# Nanobody interface replacements against a GTA-gp10 family protein

The target was a GTA-gp10 family protein from Phyllobacteriaceae.

Target sequence: MISATFDGAEREFRIRREHVPYLERAMGRPLYAILRDFTAGEWRFDDVAAIVSFALHGPAPSDRQAMAFARQAAHYGVTLRASYAPHRNVVAVLERDGHGNFASLAADILTDTIFGDTKEASDA

Starting nanobody, numbered sequentially along the chain: EVQLVESGGGLVQAGGSLRLSCAASGSTFNSVLIGWYRQAPGKQRVVVASIFNDGITLYSNSVKGRFTISRDNAKNTVYLQMNSLKPEDTAVYYCWLFTESYERYWGQGTQVTVSS

Modelled complex:
Amino acid sequence: MISATFDGAEREFRIRREHVPYLERAMGRPLYAILRDFTAGEWRFDDVAAIVSFALHGPAPSDRQAMAFARQAAHYGVTLRASYAPHRNVVAVLERDGHGNFASLAADILTDTIFGDTKEASDA
Amino acid sequence: EVQLVESGGGLVQAGGSLRLSCAASGSTFNSVLIGWYRQAPGKQRVVVASIFNDGITLYSNSVKGRFTISRDNAKNTVYLQMNSLKPEDTAVYYCWLFTESYERYWGQGTQVTVSS
């Protein structure tokens, strides 16, 4: 879990491991590949927005419904596209302040998600 | 099953150098990431350095420019060269490895102590 100032307030950022497969399908590649790109200085707006928004807000009810529907379709041999729309307030902050200013936050979130100990889960 | 064995820790004066080694044994062909994290007394574990399959490296800001991670695939060994050591680098250093399925393996750790 990462604590950081975002839009003037202290916020907590976390991507739960159970949500990683869905988020990876929605983003089209593994989170470690996205972290590698950020480390190489290649941060896309959509990647920063998705990581920050998903870590701040988690899956919306519609995202949870899409996850369930995708599992049902897969039972019948159909692979549905996954998608995730970042929250409008996160997109607005990134557009206003420049998404590059949030690339290090997004990288910290990914590092915590990939390398974080399960014992660090907030259920303690 | 993967086993990781760290070595190279010890006591060193500030400004000195140490080289940590992590020998990996077992089935490591599906690993995507290997690296080091450390835990200082009374603090949380933090990632220090990691290296991807293609050689891209990631460093924490506190060690950039002083530490270098490298990988010898023929020996299944990862190294952490630590230069310009500071007392705040004192910690137990753990080697770790991630697989494509995000399974994590780590060793017992090696103590690094940097005296003033």

All structures and changes in binding described here were predicted by computer, and none was measured experimentally.

## Side chains across the CDR loops

The first candidate combined p.Leu33Phe in CDR1, p.Ile56Asn in CDR2, and p.Tyr102Phe and p.Arg104Lys in CDR3. The starting nanobody, which served as the template (the best design so far), could not be placed reliably on the target, so its contacts were unknown. Predicted binding was reduced. The candidate's placement was also uncertain, leaving no structural explanation.

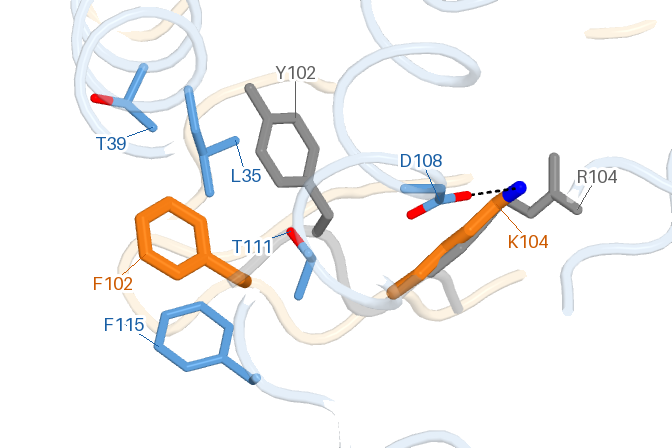
Replacements p.Tyr102Phe and p.Arg104Lys in overlaid models with target Leu35, Thr39 and Phe115; old side chains are gray, new ones orange and target residues blue. Here and below, any dashes link polar atoms that lie close in one sampled model; a bond that most other predictions lack is treated as absent in the text.

Next, p.Ser101Ala removed a hydroxyl from a CDR3 residue with no known partner. Predicted binding was essentially unchanged, and the template was kept. Ala101 made no consistent contact with the target, which suggested that this side chain mattered little.

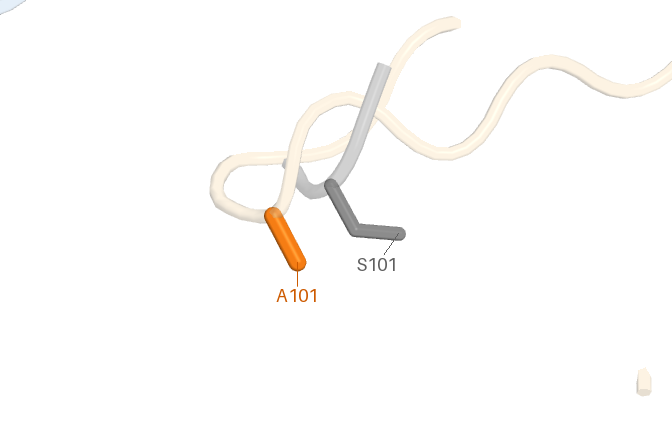
Replacement p.Ser101Ala, with no target residue near enough to be drawn.

In CDR2, p.Leu58Ile moved the branch point of a hydrophobic side chain whose contacts were likewise undefined. The candidate ranked about level with the template and was not adopted. Its position on the target remained unresolved.

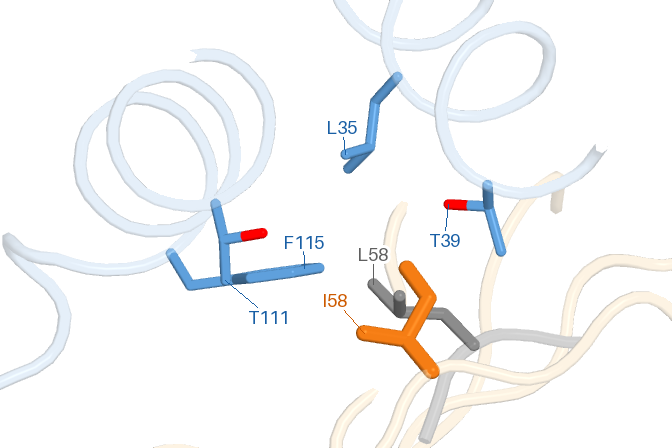
Replacement p.Leu58Ile with target Leu35, Thr39, Thr111 and Phe115.

Another candidate carried p.Leu33Glu in CDR1, p.Asp54Asn in CDR2, and p.Trp96Phe and p.Tyr102Leu in CDR3, all at positions without assigned contacts. Predicted affinity fell. No dependable binding mode emerged, and the loss could not be traced to any one replacement.

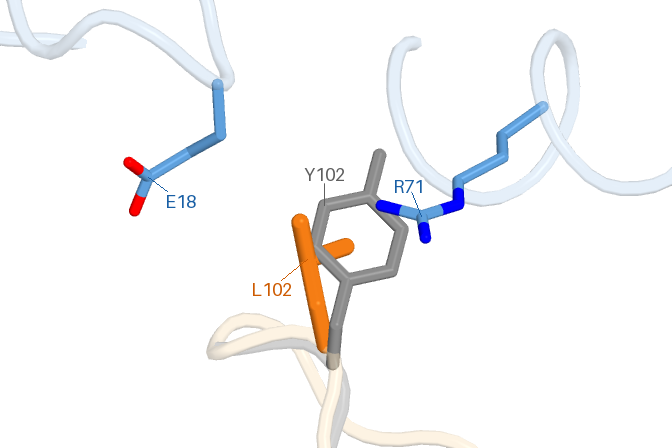
Replacement p.Tyr102Leu in overlaid models with target Glu18 and Arg71.

Tested alone, p.Asp54Asn exchanged a CDR2 carboxylate, still without a known partner, for a neutral amide of similar size. Predicted binding was weaker. The model was too uncertain to show why, although the similar shapes of the two residues suggested that the negative charge was useful.

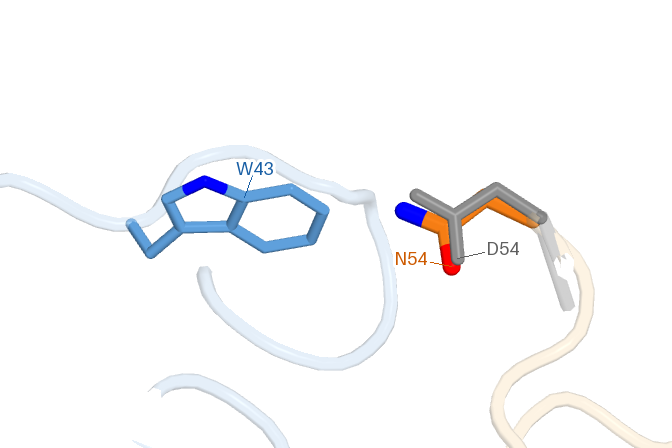
Replacement p.Asp54Asn in overlaid models with target Trp43.

The replacement p.Arg104Asn put a short, neutral amide in place of a long, positive CDR3 side chain of unknown contacts. Predicted binding was improved, and this candidate became the template. The nanobody could now be placed on the target, but Asn104 itself had no persistent partner, so its contacts did not explain the gain. Removing the bulk or charge of arginine may have helped.

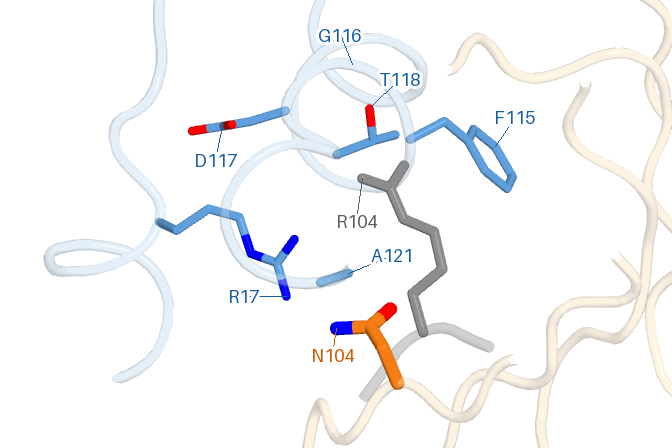
Replacement p.Arg104Asn with target Arg17, Phe115, Asp117 and Thr118.

## CDR2 and CDR3 against the target helices

The next candidate combined p.Ser50Asp, p.Asp54Asn and p.Leu58Ile in CDR2 with p.Tyr102Thr in CDR3. In the template, Ser50 lay against target Phe115, Asp54 formed a salt bridge with target Arg36, and Leu58 touched target Leu35, Thr39 and Phe115. Tyr102 rested against target Val20, Glu24 and Tyr32 and hydrogen-bonded to that glutamate.

Predicted affinity was much lower, and the complex lost its defined arrangement. Plausible causes included removal of the salt bridge, loss of the tyrosine ring and placement of a charge beside a hydrophobic target residue, but their effects could not be separated.

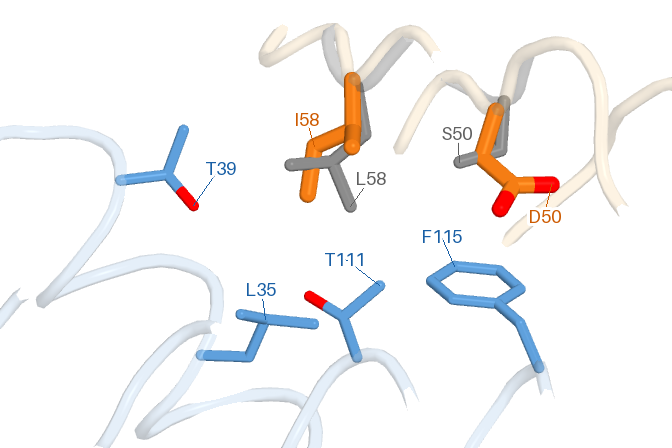
Replacements p.Leu58Ile and p.Ser50Asp overlaid on the template, with target Leu35, Thr39, Thr111 and Phe115.

A further combination comprised p.Phe52Leu, p.Asp54Glu, p.Tyr102Phe and p.Asn104Ser. Phe52 in CDR2 had leaned on target Leu35 and Arg36, Asp54 had paired with that arginine, and Tyr102 had bonded to target Glu24, while Asn104 had no regular partner. This candidate ranked far worse and could not be positioned with confidence. Although each replacement was chemically mild, together they removed a ring and the tyrosine hydroxyl and lengthened the acidic side chain, which may have spoiled the fit to the helices.

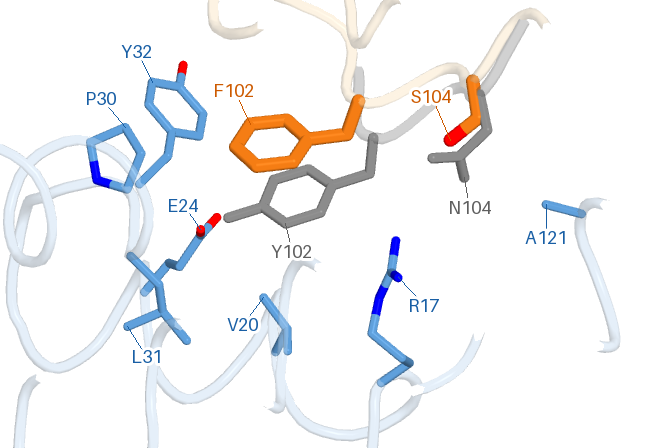
Replacements p.Tyr102Phe and p.Asn104Ser overlaid on the template, with target Arg17, Val20, Glu24 and Tyr32.

The replacements p.Ser50Pro and p.Phe52Trp in CDR2 were then joined with p.Phe98Leu and p.Tyr105Arg in CDR3. Ser50 had contacted target Phe115, Phe52 target Leu35 and Arg36, and Phe98 target Ile114, whereas Tyr105 had no lasting contact. Predicted affinity rose sharply, and all four replacements were carried into the new template.

Pro50 stayed against target Phe115. Trp52 preserved the packing of phenylalanine and added a hydrogen bond to the backbone of target Tyr32, which an indole NH can donate and a phenyl ring cannot. Leu98 only grazed target Ile114, and Arg105 found no stable partner. Elsewhere, the backbone of Tyr102 gained a hydrogen bond to target Arg17, and Tyr102 and Asn104 bonded to the target backbone at Tyr32 and Asp117, respectively. Leu58 lost contact with target Leu35 and Phe115. The added hydrogen bonding probably seated both loops better, although no single replacement could be credited.

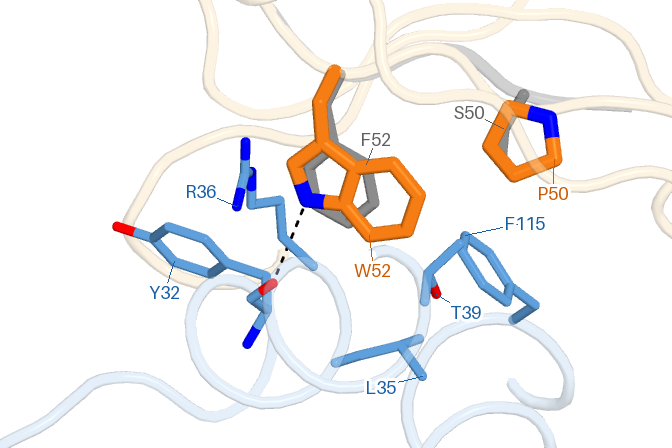
Replacements p.Phe52Trp and p.Ser50Pro with target Tyr32, Leu35, Arg36, Thr39 and Phe115.

The following candidate carried p.Trp52Phe, p.Glu100Gly, p.Tyr102Leu and p.Asn104Lys. Trp52 and Tyr102 had both bonded to the backbone of target Tyr32, a residue that Glu100 in CDR3 only brushed. Asn104 had bonded to the backbone of target Asp117 and Lys119 and lain against target Thr118. Predicted binding was much weaker, and no reliable complex was obtained. Loss of hydrogen-bonding groups in both loops was a likely cause, perhaps compounded by the flexibility of glycine.

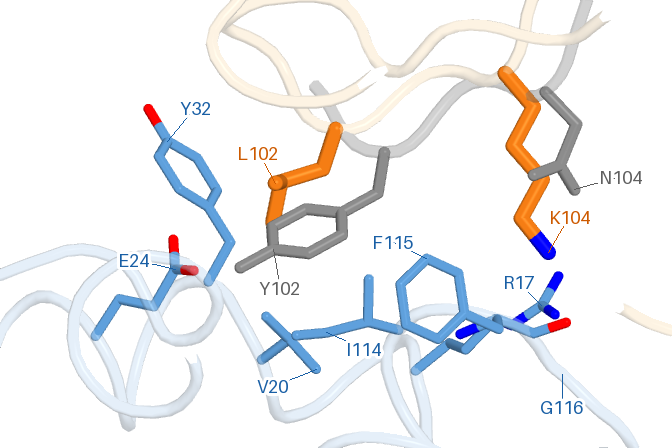
Replacements p.Tyr102Leu and p.Asn104Lys with target Arg17, Val20, Glu24, Tyr32 and Phe115.

## The surface around target Tyr32 and Arg36

The single replacement p.Ile56Glu introduced an acid where the CDR2 isoleucine had packed against target Arg36 and Thr39. The candidate ranked worse. Glu56 still touched target Arg36 but formed no salt bridge with it and no longer reached target Thr39.

Trp52 traded its hydrogen bond to target Tyr32 for packing against that residue and lost contact with target Leu35. Tyr102 lost a bond to the backbone of target Leu31, while Asn104 gained one to target Arg17. Position 56 therefore appeared better suited to nonpolar packing than to an acid, despite the nearby positive charge.

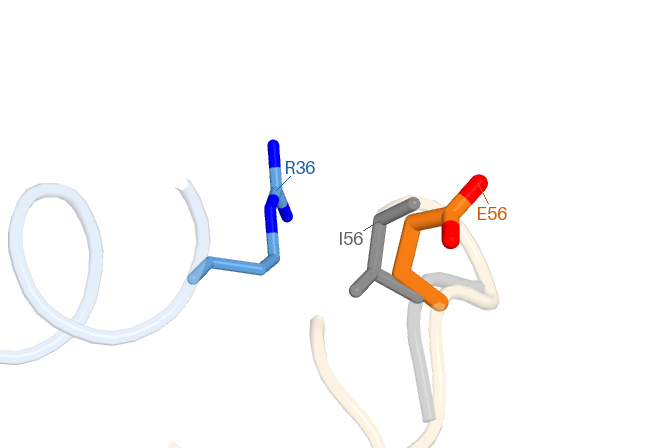
Replacement p.Ile56Glu in overlaid models with target Arg36.

With p.Trp52Gln, a flexible amide replaced the indole that had covered target Leu35 and Arg36 and bonded to the backbone of target Tyr32. Predicted affinity fell steeply. Gln52 touched target Tyr32 and hydrogen-bonded to target Arg36, but the nanobody shifted. Binder Leu33, Pro50 and Leu58 now met target Tyr32, which binder Val32 no longer touched. Asp54 lost its salt bridge, and Ile56 left target Thr39. A large aromatic side chain at position 52 probably held CDR2 in register along the helix, a role that a hydrogen bond alone did not fill.

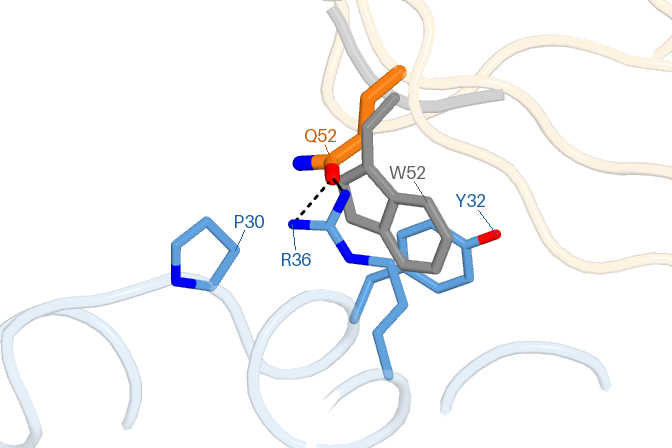
Replacement p.Trp52Gln in overlaid models with target Pro30, Tyr32 and Arg36.

In CDR1, p.Val32Met lengthened a binder side chain that had sat against target Tyr32. Predicted binding was greatly reduced. Met32 kept no consistent contact with the target, and both the packing of Asn104 and the hydrogen bond of framework Trp106 to target Thr118 disappeared. Compact valine apparently fitted beside the target ring in a way that flexible methionine did not, with consequences reaching across the interface.

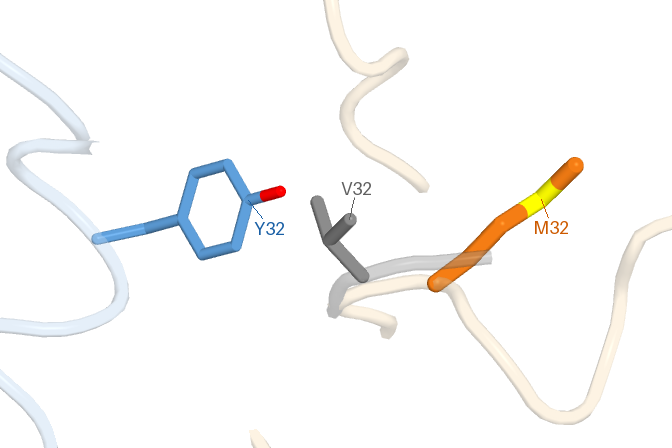
Replacement p.Val32Met with target Tyr32.

## Target Phe115 and the adjoining loop

One candidate brought together p.Leu33Met, p.Pro50Met, p.Ile56Glu and p.Asn104Lys. Leu33 and Pro50 had both contacted target Phe115, Ile56 had touched target Arg36 and Thr39, and Asn104 had held the target loop from Asp117 to Lys119. Predicted affinity was far lower, and the model gave no trustworthy placement. Glu56 had already been unfavorable alone, and the longer side chains at the other positions may also have crowded target Phe115 and disrupted the bonds to the loop.

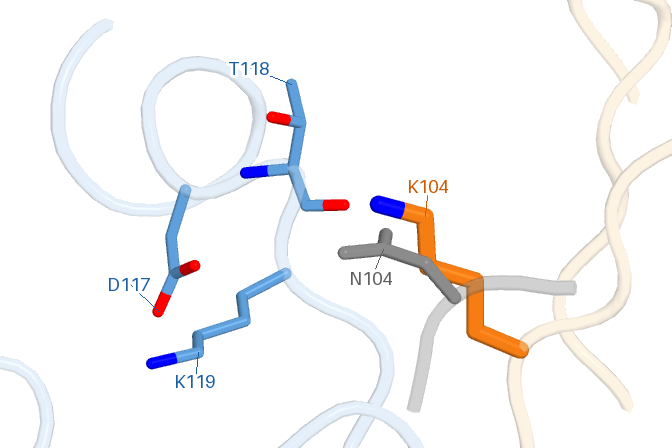
Replacement p.Asn104Lys overlaid on the template, with target Asp117, Thr118 and Lys119.

The set p.Val32Pro, p.Pro50Tyr, p.Ile56Val and p.Asn104Tyr altered the binder residues facing target Tyr32, Phe115, the Arg36 and Thr39 pair, and the Asp117 to Lys119 loop, respectively. It ranked far worse than the template. Pro32, Tyr50 and Val56 retained their predecessors' partners, and Val56 also reached target Ala40. Tyr104, however, lay against target Phe115 instead of bonding to the loop. The nanobody moved, and framework Tyr37 and Val47 lost their contacts with target Phe115. The bulky new tyrosines may have displaced the framework from that residue, although neither was tested alone.

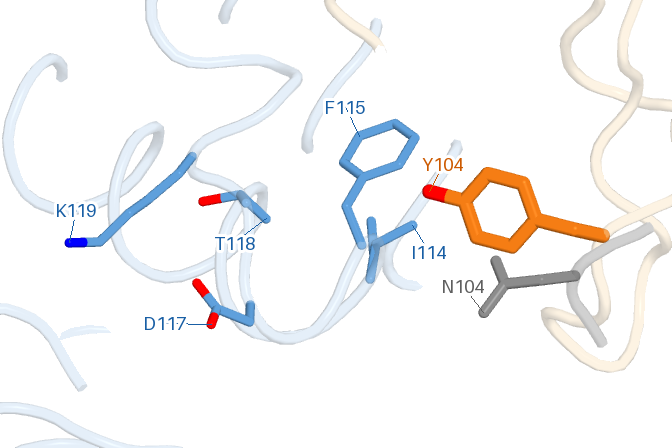
Replacement p.Asn104Tyr with target Ile114, Phe115, Asp117, Thr118 and Lys119.

Another candidate combined p.Pro50Leu, p.Leu98Ile, p.Tyr102Phe and p.Arg105Leu. Pro50 had rested on target Phe115, Leu98 had lightly touched target Ile114, and Arg105 had no regular partner. Tyr102 had engaged target Arg17, Val20, Glu24, Leu31 and Tyr32. Predicted binding was much weaker, and the binding mode became uncertain. Loss of the tyrosine hydroxyl and added bulk at position 50 were reasonable but unconfirmed explanations.

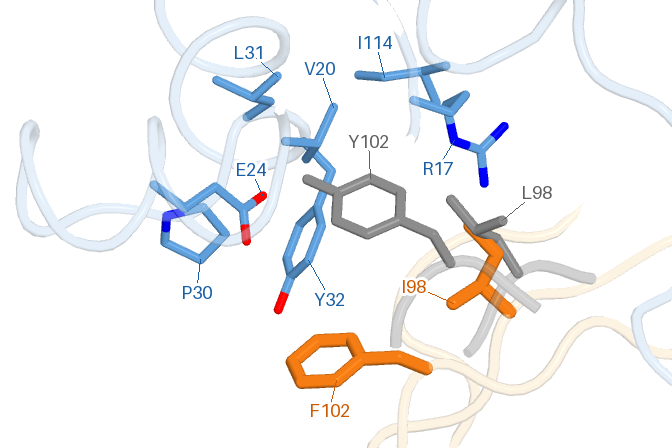
Replacements p.Tyr102Phe and p.Leu98Ile overlaid on the template, with target Arg17, Val20, Glu24, Tyr32 and Ile114.

## The interface as a whole

The best design carried p.Ser50Pro, p.Phe52Trp, p.Phe98Leu, p.Arg104Asn and p.Tyr105Arg. It ranked far better than the starting nanobody, and its interface was predicted with moderate confidence.

Final sequence: EVQLVESGGGLVQAGGSLRLSCAASGSTFNSVLIGWYRQAPGKQRVVVAPIWNDGITLYSNSVKGRFTISRDNAKNTVYLQMNSLKPEDTAVYYCWLLTESYENRWGQGTQVTVSS

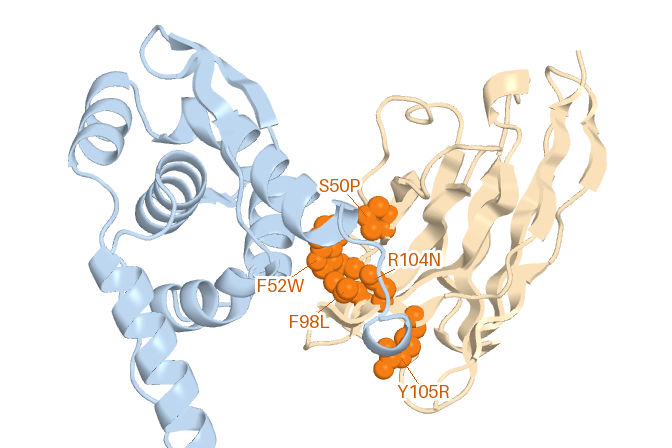
The final complex, with the target in pale blue, the binder in pale orange and side chains that differ from the start as orange spheres.

Along the target helix from Tyr32 to Thr39, the predictions favored compact Val32, a large aromatic hydrogen-bond donor in Trp52, acidic Asp54 opposite target Arg36, and nonpolar Ile56. Single replacements supported each of these binder positions. Tyr102 supplied both a ring and hydrogen bonds around target Arg17, Val20, Glu24 and Tyr32. Every candidate that changed it ranked worse, though always alongside other replacements.

Around target Phe115, the favored design presented a hydrophobic surface built from Leu33, Pro50, Trp96 and framework Tyr37 and Val47. The adjoining target loop was held through its backbone by short, neutral Asn104 and framework Trp106.

The predictions disfavored methionine at binder position 32, glutamine at 52, asparagine at 54, glutamate at 56 and arginine at 104. Less directly, because the evidence came from combined replacements, they also argued against large or charged residues at position 50, lysine or tyrosine at 104, and removal of the ring or hydroxyl of Tyr102.